# Mutating a minibinder against a RES domain protein

Our target was a RES domain protein from Bacillota: MICCLNCFKDIHIKDIIETLDKKGNCDVCGKMETYIYDTDEPSVDLIQLFDGLLDTYKPLSNLPSNFPKEKLDILRNELFENWNIFNLEKEKIIFLLKNICKQKYDESPNIFDELVGIDEFQDENYVLENSLLKSYTWEDFVKGIRNENRFHTNYFNLDIFNSFLKYAQKSYEKGTTFYRARISDAGGLEKNKMGAPPLDIASDGRVNASGISCLYLSKLSETTIHEIRAGAHDFVTIGSFRLKEDISIVNLMNLHQISPFSTIDDIDFLQHAINRRHLEKIGNEIAKPLRRQDSPLDYLPTQYISDFIKSKGYQGIEYKSTMHVGGKNLAIFNEDLLECIDVYVEKINGVNYSHLPEPFE

Our starting binder had 78 residues: MSKKEKKKEKKRRRKIFFKLTHLFIKVARRQREKGKKGEEKFQKARERYKRLMEKGIDGLGKEEVKEAFEELEEILNE

Predicted structure:
Amino acid sequence: MICCLNCFKDIHIKDIIETLDKKGNCDVCGKMETYIYDTDEPSVDLIQLFDGLLDTYKPLSNLPSNFPKEKLDILRNELFENWNIFNLEKEKIIFLLKNICKQKYDESPNIFDELVGIDEFQDENYVLENSLLKSYTWEDFVKGIRNENRFHTNYFNLDIFNSFLKYAQKSYEKGTTFYRARISDAGGLEKNKMGAPPLDIASDGRVNASGISCLYLSKLSETTIHEIRAGAHDFVTIGSFRLKEDISIVNLMNLHQISPFSTIDDIDFLQHAINRRHLEKIGNEIAKPLRRQDSPLDYLPTQYISDFIKSKGYQGIEYKSTMHVGGKNLAIFNEDLLECIDVYVEKINGVNYSHLPEPFE
Amino acid sequence: MSKKEKKKEKKRRRKIFFKLTHLFIKVARRQREKGKKGEEKFQKARERYKRLMEKGIDGLGKEEVKEAFEELEEILNE
């Protein structure tokens, strides 16, 4: 059976298939004239990669009799919802996987056909040692930071988090340009007014605590206009900021999409499985916009995480814009790494709101 | 071997095989960047990897694994 690199989201699997440099038509997704992999005459052994993934799961018949019923699901749902490996609908995922792992399907069809679960998730010691949140929820962590101990919480596993950070590292080269906007009058602001607020007056945000300044930027100038919440007929000054040197940052947009096949020496399949949702939550929480009704207490959990990232020597973080679809934001811990090289003024002619009813709970 | 020891050994062998696969892909990518000049070395690396793939994780001998890493690393560093 012929599959292709477009059947996968996982960058390492796609890289393997592309590197083999065989072209043809995909039997699974229908893509034509693309890089292909033949499961019947494999040129590289994807079987061991996916057998390792499958060994994460046990069929219901091999699980303890007291295994929680709500923790069971069929394999295709697990792979579709809880992993970022396949770029296929559920039925095609299981069809492809049976053809990659023919021997495992022949010997142990119950993994493919029965409800499955992950036995280690019921082991309290395993969860305590390997989960980012130990045995707690995100809400428990938030409460702990807000009301119990802000600097030395026991609800978060920094060692596990640190192991993921090095696989989320991204570099930007000297000379790369980013943008920052500030609301101004029609005359605008000069370059020296476009930087981060002075330390003594810096208000807190999701990345920085009050009094600790960082430089918030966007990859695109249009994104900055959305981020500052300029009103109709406001004037904004847009500053172009250029990197003075290469920098290393953490990309929080895709923490949950780190390839389990690339981390085998540090992070195994089980550690990916137990933490995927927690990593996704961290990325989403840091990306949340500042709101007028926010309490400073609402920022403490993301500030805790960002401060840890800073303490590991990273120079900033990258996160998605929730104000501008497809936009990317950066928070740079040391503004001296950048120089404002140009400013210009724009007038906001109008604002469009997108809105939906909020469900009652 | 106990059930636990067999599982640990299989996991260890799978990890070795993953490392061989990653190294082969690095070699292949670098030789492809060289175009025609890299074709002979790419095919040499491919044949070494293919022989290991055909044996699978249960058939990997320590000396054979060592030779494979050495050959692939030599090709990578050329």

The site mixed hydrophobic target residues, including Ile16, Val44, Leu49 and Ile264, with acidic ones such as Asp15, Asp21 and Asp55. The binder laid its first helix across this surface, while its second helix met the target loop around Val44.

Every structure and binding outcome here was computed, and none was measured. Each mutant was made from the best design so far, which we'll call the template, and compared with it.

## I25V

So here's the deal with I25V: it was predicted to bind about the same. In the binder's first helix, Ile25 had rested against target Ile16 and Thr19. The shorter valine kept Ile16 and traded Thr19 for Asp15, apparently an adequate substitute. The template stayed unchanged.

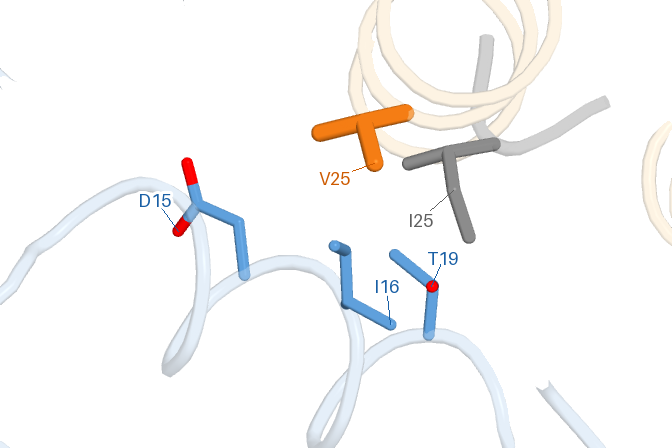
I25V beside target Asp15, Ile16 and Thr19, with the old side chain gray, the new one orange and target residues blue. Throughout, dashed lines are the polar contacts of just the one model drawn; the discussion ignores those that don't recur across predictions.

## M53I

For M53I, the predicted call was worse. In the second helix, isoleucine touched target Ser43, Val44 and Asp45 just as methionine had, so these contacts did not explain the drop. Elsewhere, binder Lys11 lost its salt bridge to target Asp268. Methionine stayed.

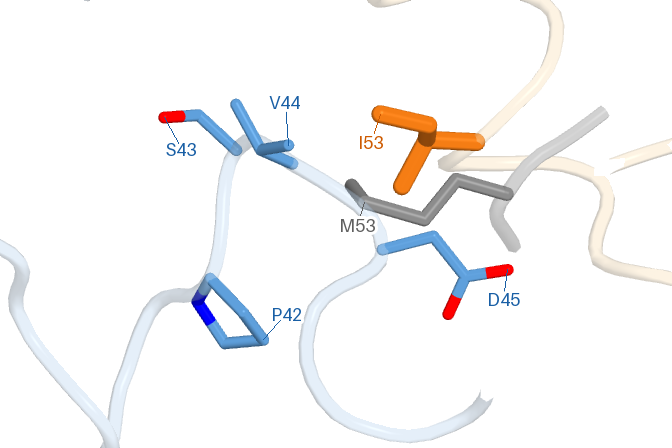
M53I with target Pro42, Ser43, Val44 and Asp45.

## K11N+I57R

The K11N+I57R mutant was predicted to engage the target less strongly than the template did. Binder Lys11 had paired with target Asp268, and Ile57, in a binder loop, had leaned on target Gln48. The mutant could not be placed reliably, leaving it unclear which mutation hurt. Neither was kept.

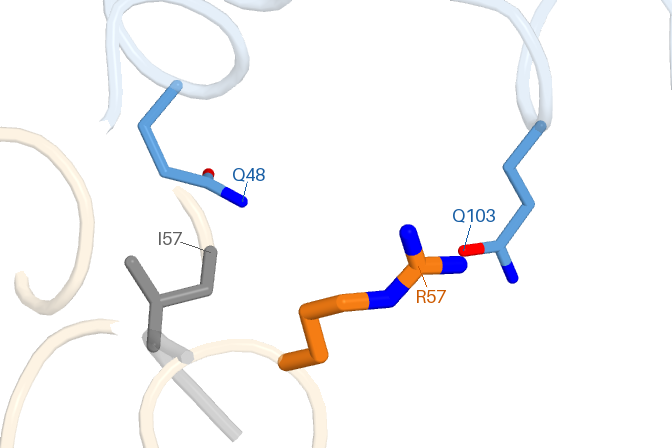
I57R laid onto the earlier design's pose, with target Gln48 and Gln103.

## R14K+F18Y

Against the template, R14K+F18Y was predicted to make a far poorer binder. Both positions lay in the first helix. Binder Arg14 had formed a salt bridge with target Asp55 and a hydrogen bond to the backbone of Gln48. Binder Phe18 had nestled among target Gln48, Leu49, Ile264 and Phe269. No trustworthy arrangement emerged for the mutant, and this pair alone could not separate the two effects.

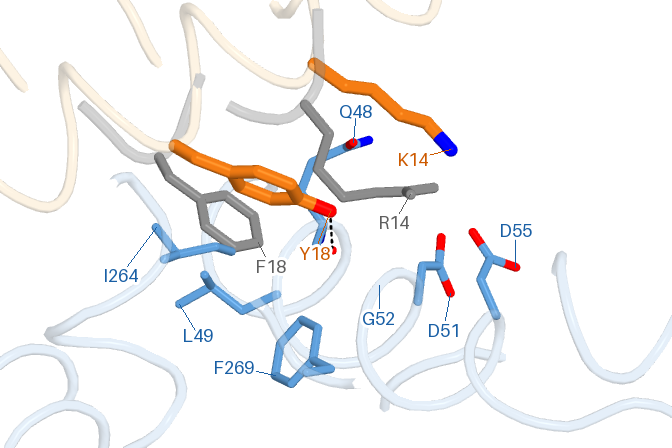
R14K+F18Y with target Gln48, Leu49, Asp55, Ile264 and Phe269.

## R14K+F18M

The computed effect of R14K+F18M was much weaker binding. This time a flexible methionine replaced the binder's aromatic ring, and again the binder's placement was uncertain. The shared R14K became a suspect: lysine keeps the charge but lacks arginine's broad, hydrogen-bonding guanidinium group. Still, both mutants had also altered position 18. The starting design remained the template.

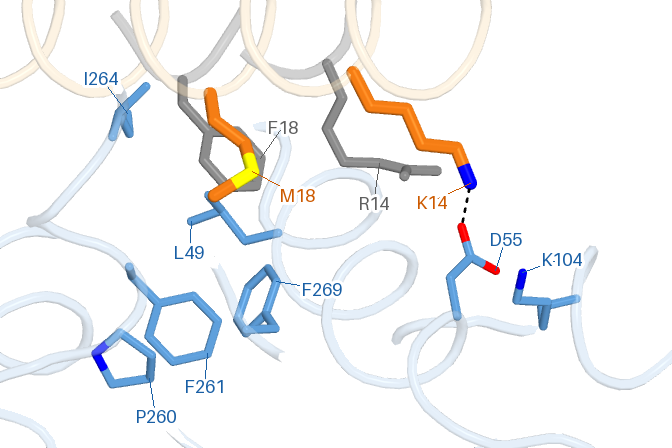
R14K+F18M with target Leu49, Asp55, Lys104, Ile264 and Phe269.

## F18Y+R46D

A note on F18Y+R46D: it improved predicted affinity. Binder Tyr18 retained contact with target Gln48, Leu49 and Ile264, gave up Phe269, and added a hydrogen bond to the Gln48 backbone. In the second helix, binder Arg46 had sat near the similarly positive target Lys22, whereas aspartate made no lasting contact. Binder Arg14 and Arg29 also gained hydrogen bonds to target Gln48 and Thr19, respectively.

The added hydroxyl, the relief of repulsion, or both may have helped. Tyrosine was evidently acceptable here, which deepened suspicion of R14K. This mutant became the template.

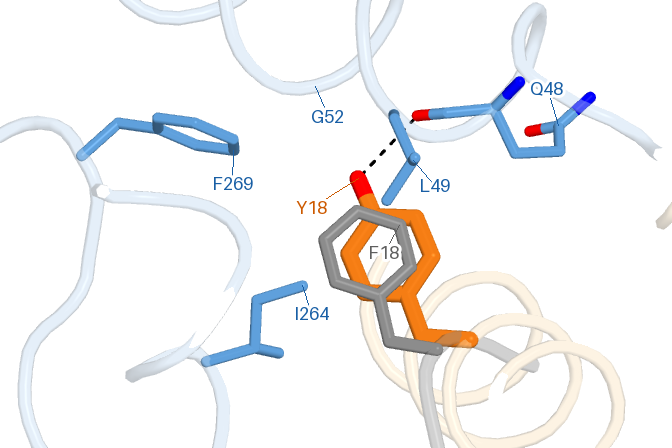
F18Y with target Gln48, Leu49, Gly52, Ile264 and Phe269.

## R32K

Here's the deal with R32K: modelled binding was about the same. Late in the first helix, lysine preserved the packing and salt bridge with target Asp21 but lost arginine's hydrogen bond to the backbone of target Glu18. That bond seemed dispensable. The template kept its arginine.

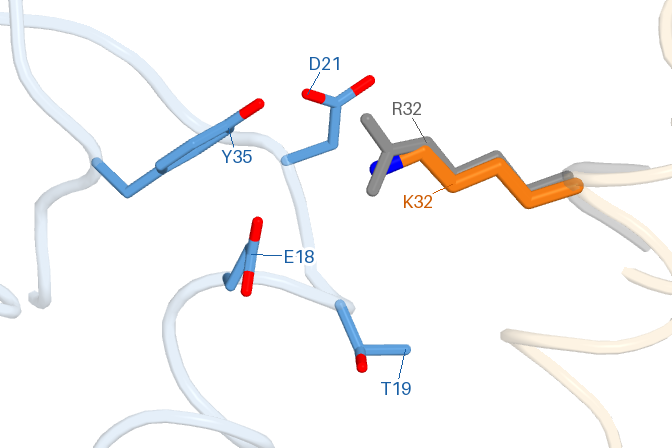
R32K with target Glu18, Thr19, Asp21 and Tyr35.

## R14K+T21S+E47R

For R14K+T21S+E47R, the predicted call was far worse, with no dependable bound structure. Binder Thr21 had only grazed target Val44 and Asp45, and binder Glu47 had lacked a regular partner. Arg14, by contrast, had engaged target Gln48, Asp51, Gly52 and Asp55. Its replacement was the likeliest cause, although R14K was not isolated. The template stood.

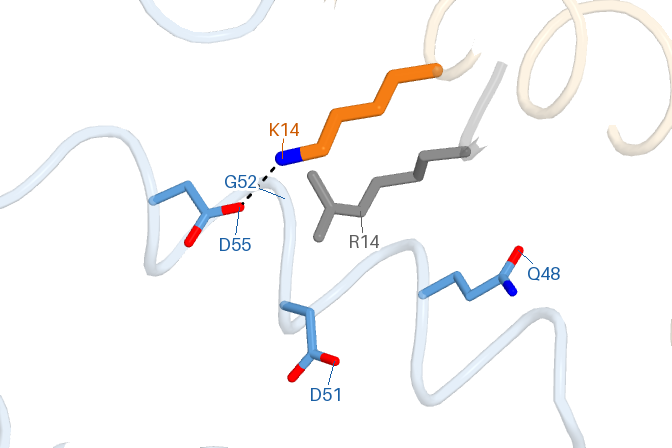
R14K with target Gln48, Asp51, Gly52 and Asp55.

## H22S

The H22S mutant was predicted to engage the target more strongly than the template did. In the template's first helix, His22 only brushed target His12, and serine found no consistent partner. Binder Lys11 and Lys19 even lost their salt bridges to target Asp268 and Asp265. The contacts did not explain the gain, though perhaps a smaller side chain let the helix settle more comfortably. H22S was carried forward.

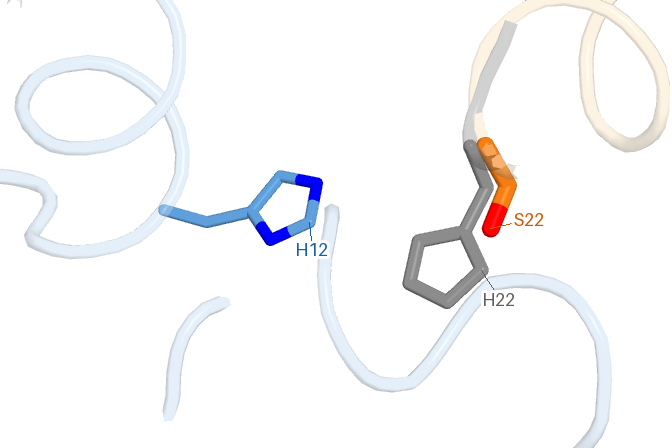
H22S with target His12.

## R14Q+F24Y

Against the template, R14Q+F24Y was expected to leave a poorer binder. Glutamine at binder position 14 only skimmed target Gln48 and had no charge to pair with Asp55. At binder position 24, phenylalanine had touched target Val44, while tyrosine met Thr19. The binder shifted, and its Tyr18 lost hold of target Gln48. Losing arginine plausibly loosened this region, but F24Y may have contributed. Both were dropped.

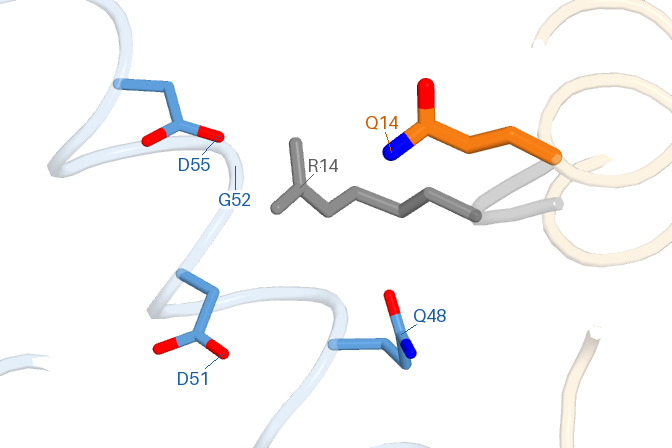
R14Q with target Gln48, Asp51, Gly52 and Asp55.

## F24M+A28R

The predicted effect of F24M+A28R was binding neither clearly stronger nor weaker. Binder Met24 gave up phenylalanine's contact with target Val44. One helical turn along, Arg28 pressed against target Thr19, which alanine had scarcely reached, and formed a salt bridge with Asp45. Binder Lys11 regained target Asp268, but binder Arg14 lost its hydrogen bond to target Gln48. Gains and losses may have cancelled, and the template was unchanged.

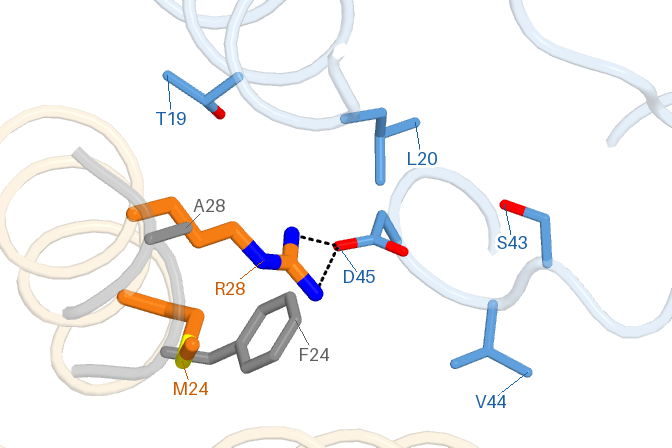
F24M+A28R with target Thr19, Leu20, Ser43, Val44 and Asp45.

## R32K+E54A+K66E

A note on R32K+E54A+K66E: it raised computed affinity. Binder Lys32 still lay against target Asp21, but without arginine's salt bridge or its hydrogen bonds to target Glu18 and Tyr35. Binder positions 54 and 66, in the second and third helices, had no persistent target contact before or after.

The contacts therefore offered no explanation. R32K alone had been neutral on an earlier template, so an indirect effect on helix stability or charge distribution was possible. All three mutations entered the template.

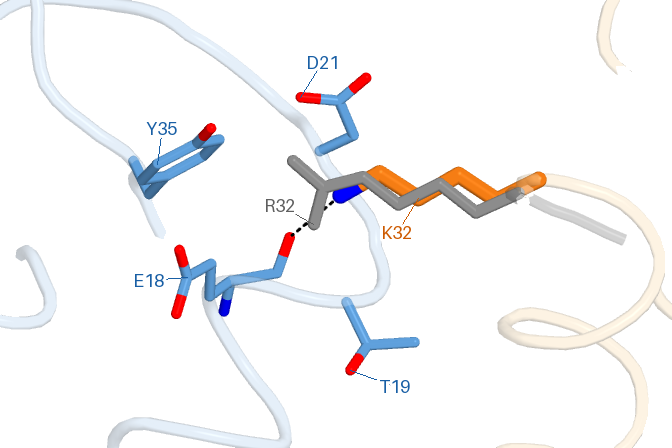
R32K with target Glu18, Thr19, Asp21 and Tyr35.

## I25V+K37R+K50R

So here's the deal with I25V+K37R+K50R: it was predicted to bind worse. Binder Ile25 had spanned target Ile16, Thr19, Leu20 and Val44, whereas valine met His12, Asp15 and Ile16. In the second helix, Arg37 gained a salt bridge to target Glu18. Binder position 50 left target Ser43 for a hydrogen bond to Thr19 and a salt bridge with Asp45.

These new pairings came with a displaced binder, whose Arg14 no longer nestled against target Gln48 and Asp51. Since I25V alone had been tolerated earlier, the arginines or the combination may have been responsible. None was kept.

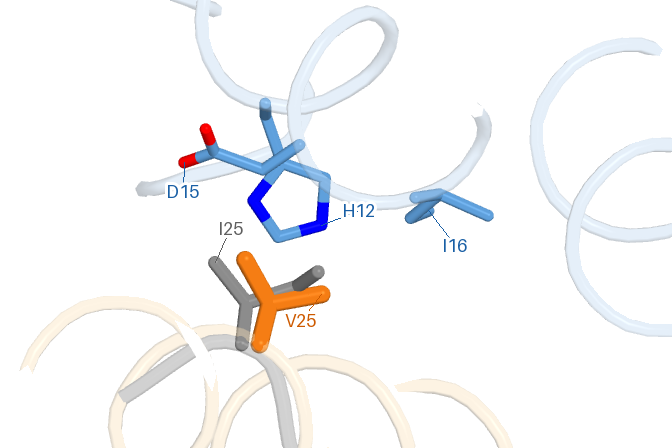
I25V with target His12, Asp15 and Ile16, the old binder laid onto the new pose.

## F42W+K50R

For F42W+K50R, the computed call was far worse. In the binder's second helix, Phe42 had lightly touched target Leu20, while the bulkier tryptophan made no stable contact. Binder Arg50 reached target Leu20 and its backbone in place of Ser43. Again the binder moved, and its Arg14 lost both packing and hydrogen bonding with target Gln48. K50R was common to both displaced mutants, which was suggestive without proving blame. The template stayed.

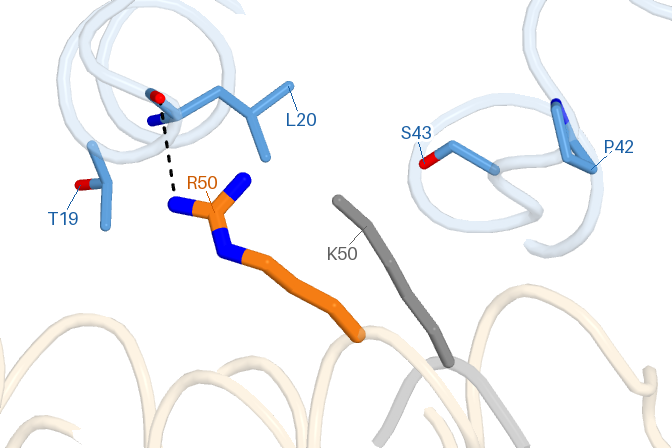
K50R with target Thr19, Leu20, Pro42 and Ser43.

## F24Y+R29D+K32Q

The F24Y+R29D+K32Q mutant was predicted to engage the target far less strongly than the template did, and its position could not be resolved with confidence. Binder Phe24 had touched target Leu20, binder Arg29 had bonded to target Asp15 and Thr19, and binder Lys32 had rested on target Asp21. Removing positive charges and adding a negative one probably suited this acidic patch poorly, though the individual effects were not separated. The mutant was set aside.

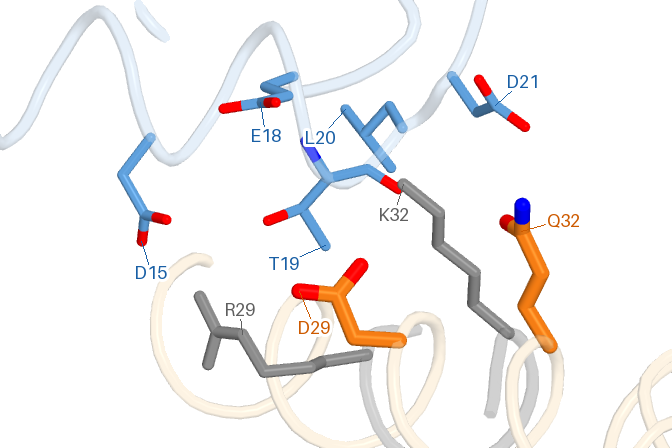
R29D+K32Q laid onto the earlier design's pose, with target Asp15, Glu18, Thr19, Leu20 and Asp21.

## F18Y+H22S+R32K+R46D+E54A+K66E

The best design overall carried these six mutations: MSKKEKKKEKKRRRKIFYKLTSLFIKVARRQKEKGKKGEEKFQKADERYKRLMAKGIDGLGKEEVEEAFEELEEILNE

It was predicted to bind far better than the start, with a confidently modelled interface.

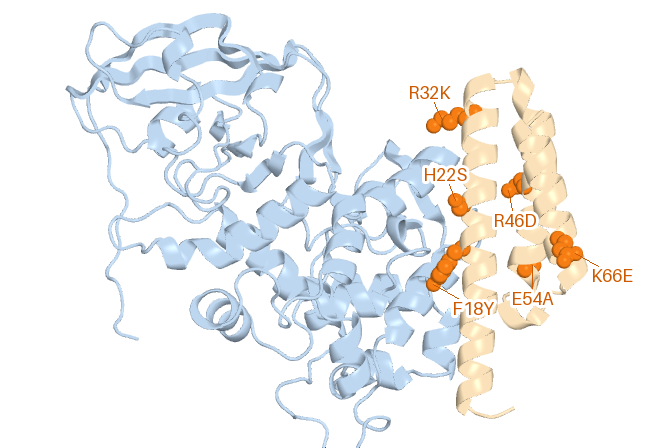
The final complex, with the target pale blue, the binder pale orange and side chains that differ from the start as orange spheres.

So what did this target want? The predictions favored a binder anchored by its first helix. That meant arginine at position 14, reaching target Gln48 and Asp55, and an aromatic ring at 18 against target Leu49 and Ile264, with tyrosine adding a backbone hydrogen bond. They also favored small serine over histidine at 22.

The best design placed hydrophobic Phe24 and Ile25 around target Leu20, and positive Arg29 and Lys32 toward target Asp15 and Asp21. Binder Phe17, Tyr49, Met53 and Ile57 covered the target stretch from Pro42 to Gln48, with methionine preferred over isoleucine at 53.

The predictions disfavored mutants that replaced binder Arg14, put arginine at 50, or stripped the positive charge from 29 and 32, although each of those lessons came from combined mutations. New salt bridges were no guarantee of better predicted binding, particularly when the binder shifted and Arg14 loosened its hold on target Gln48.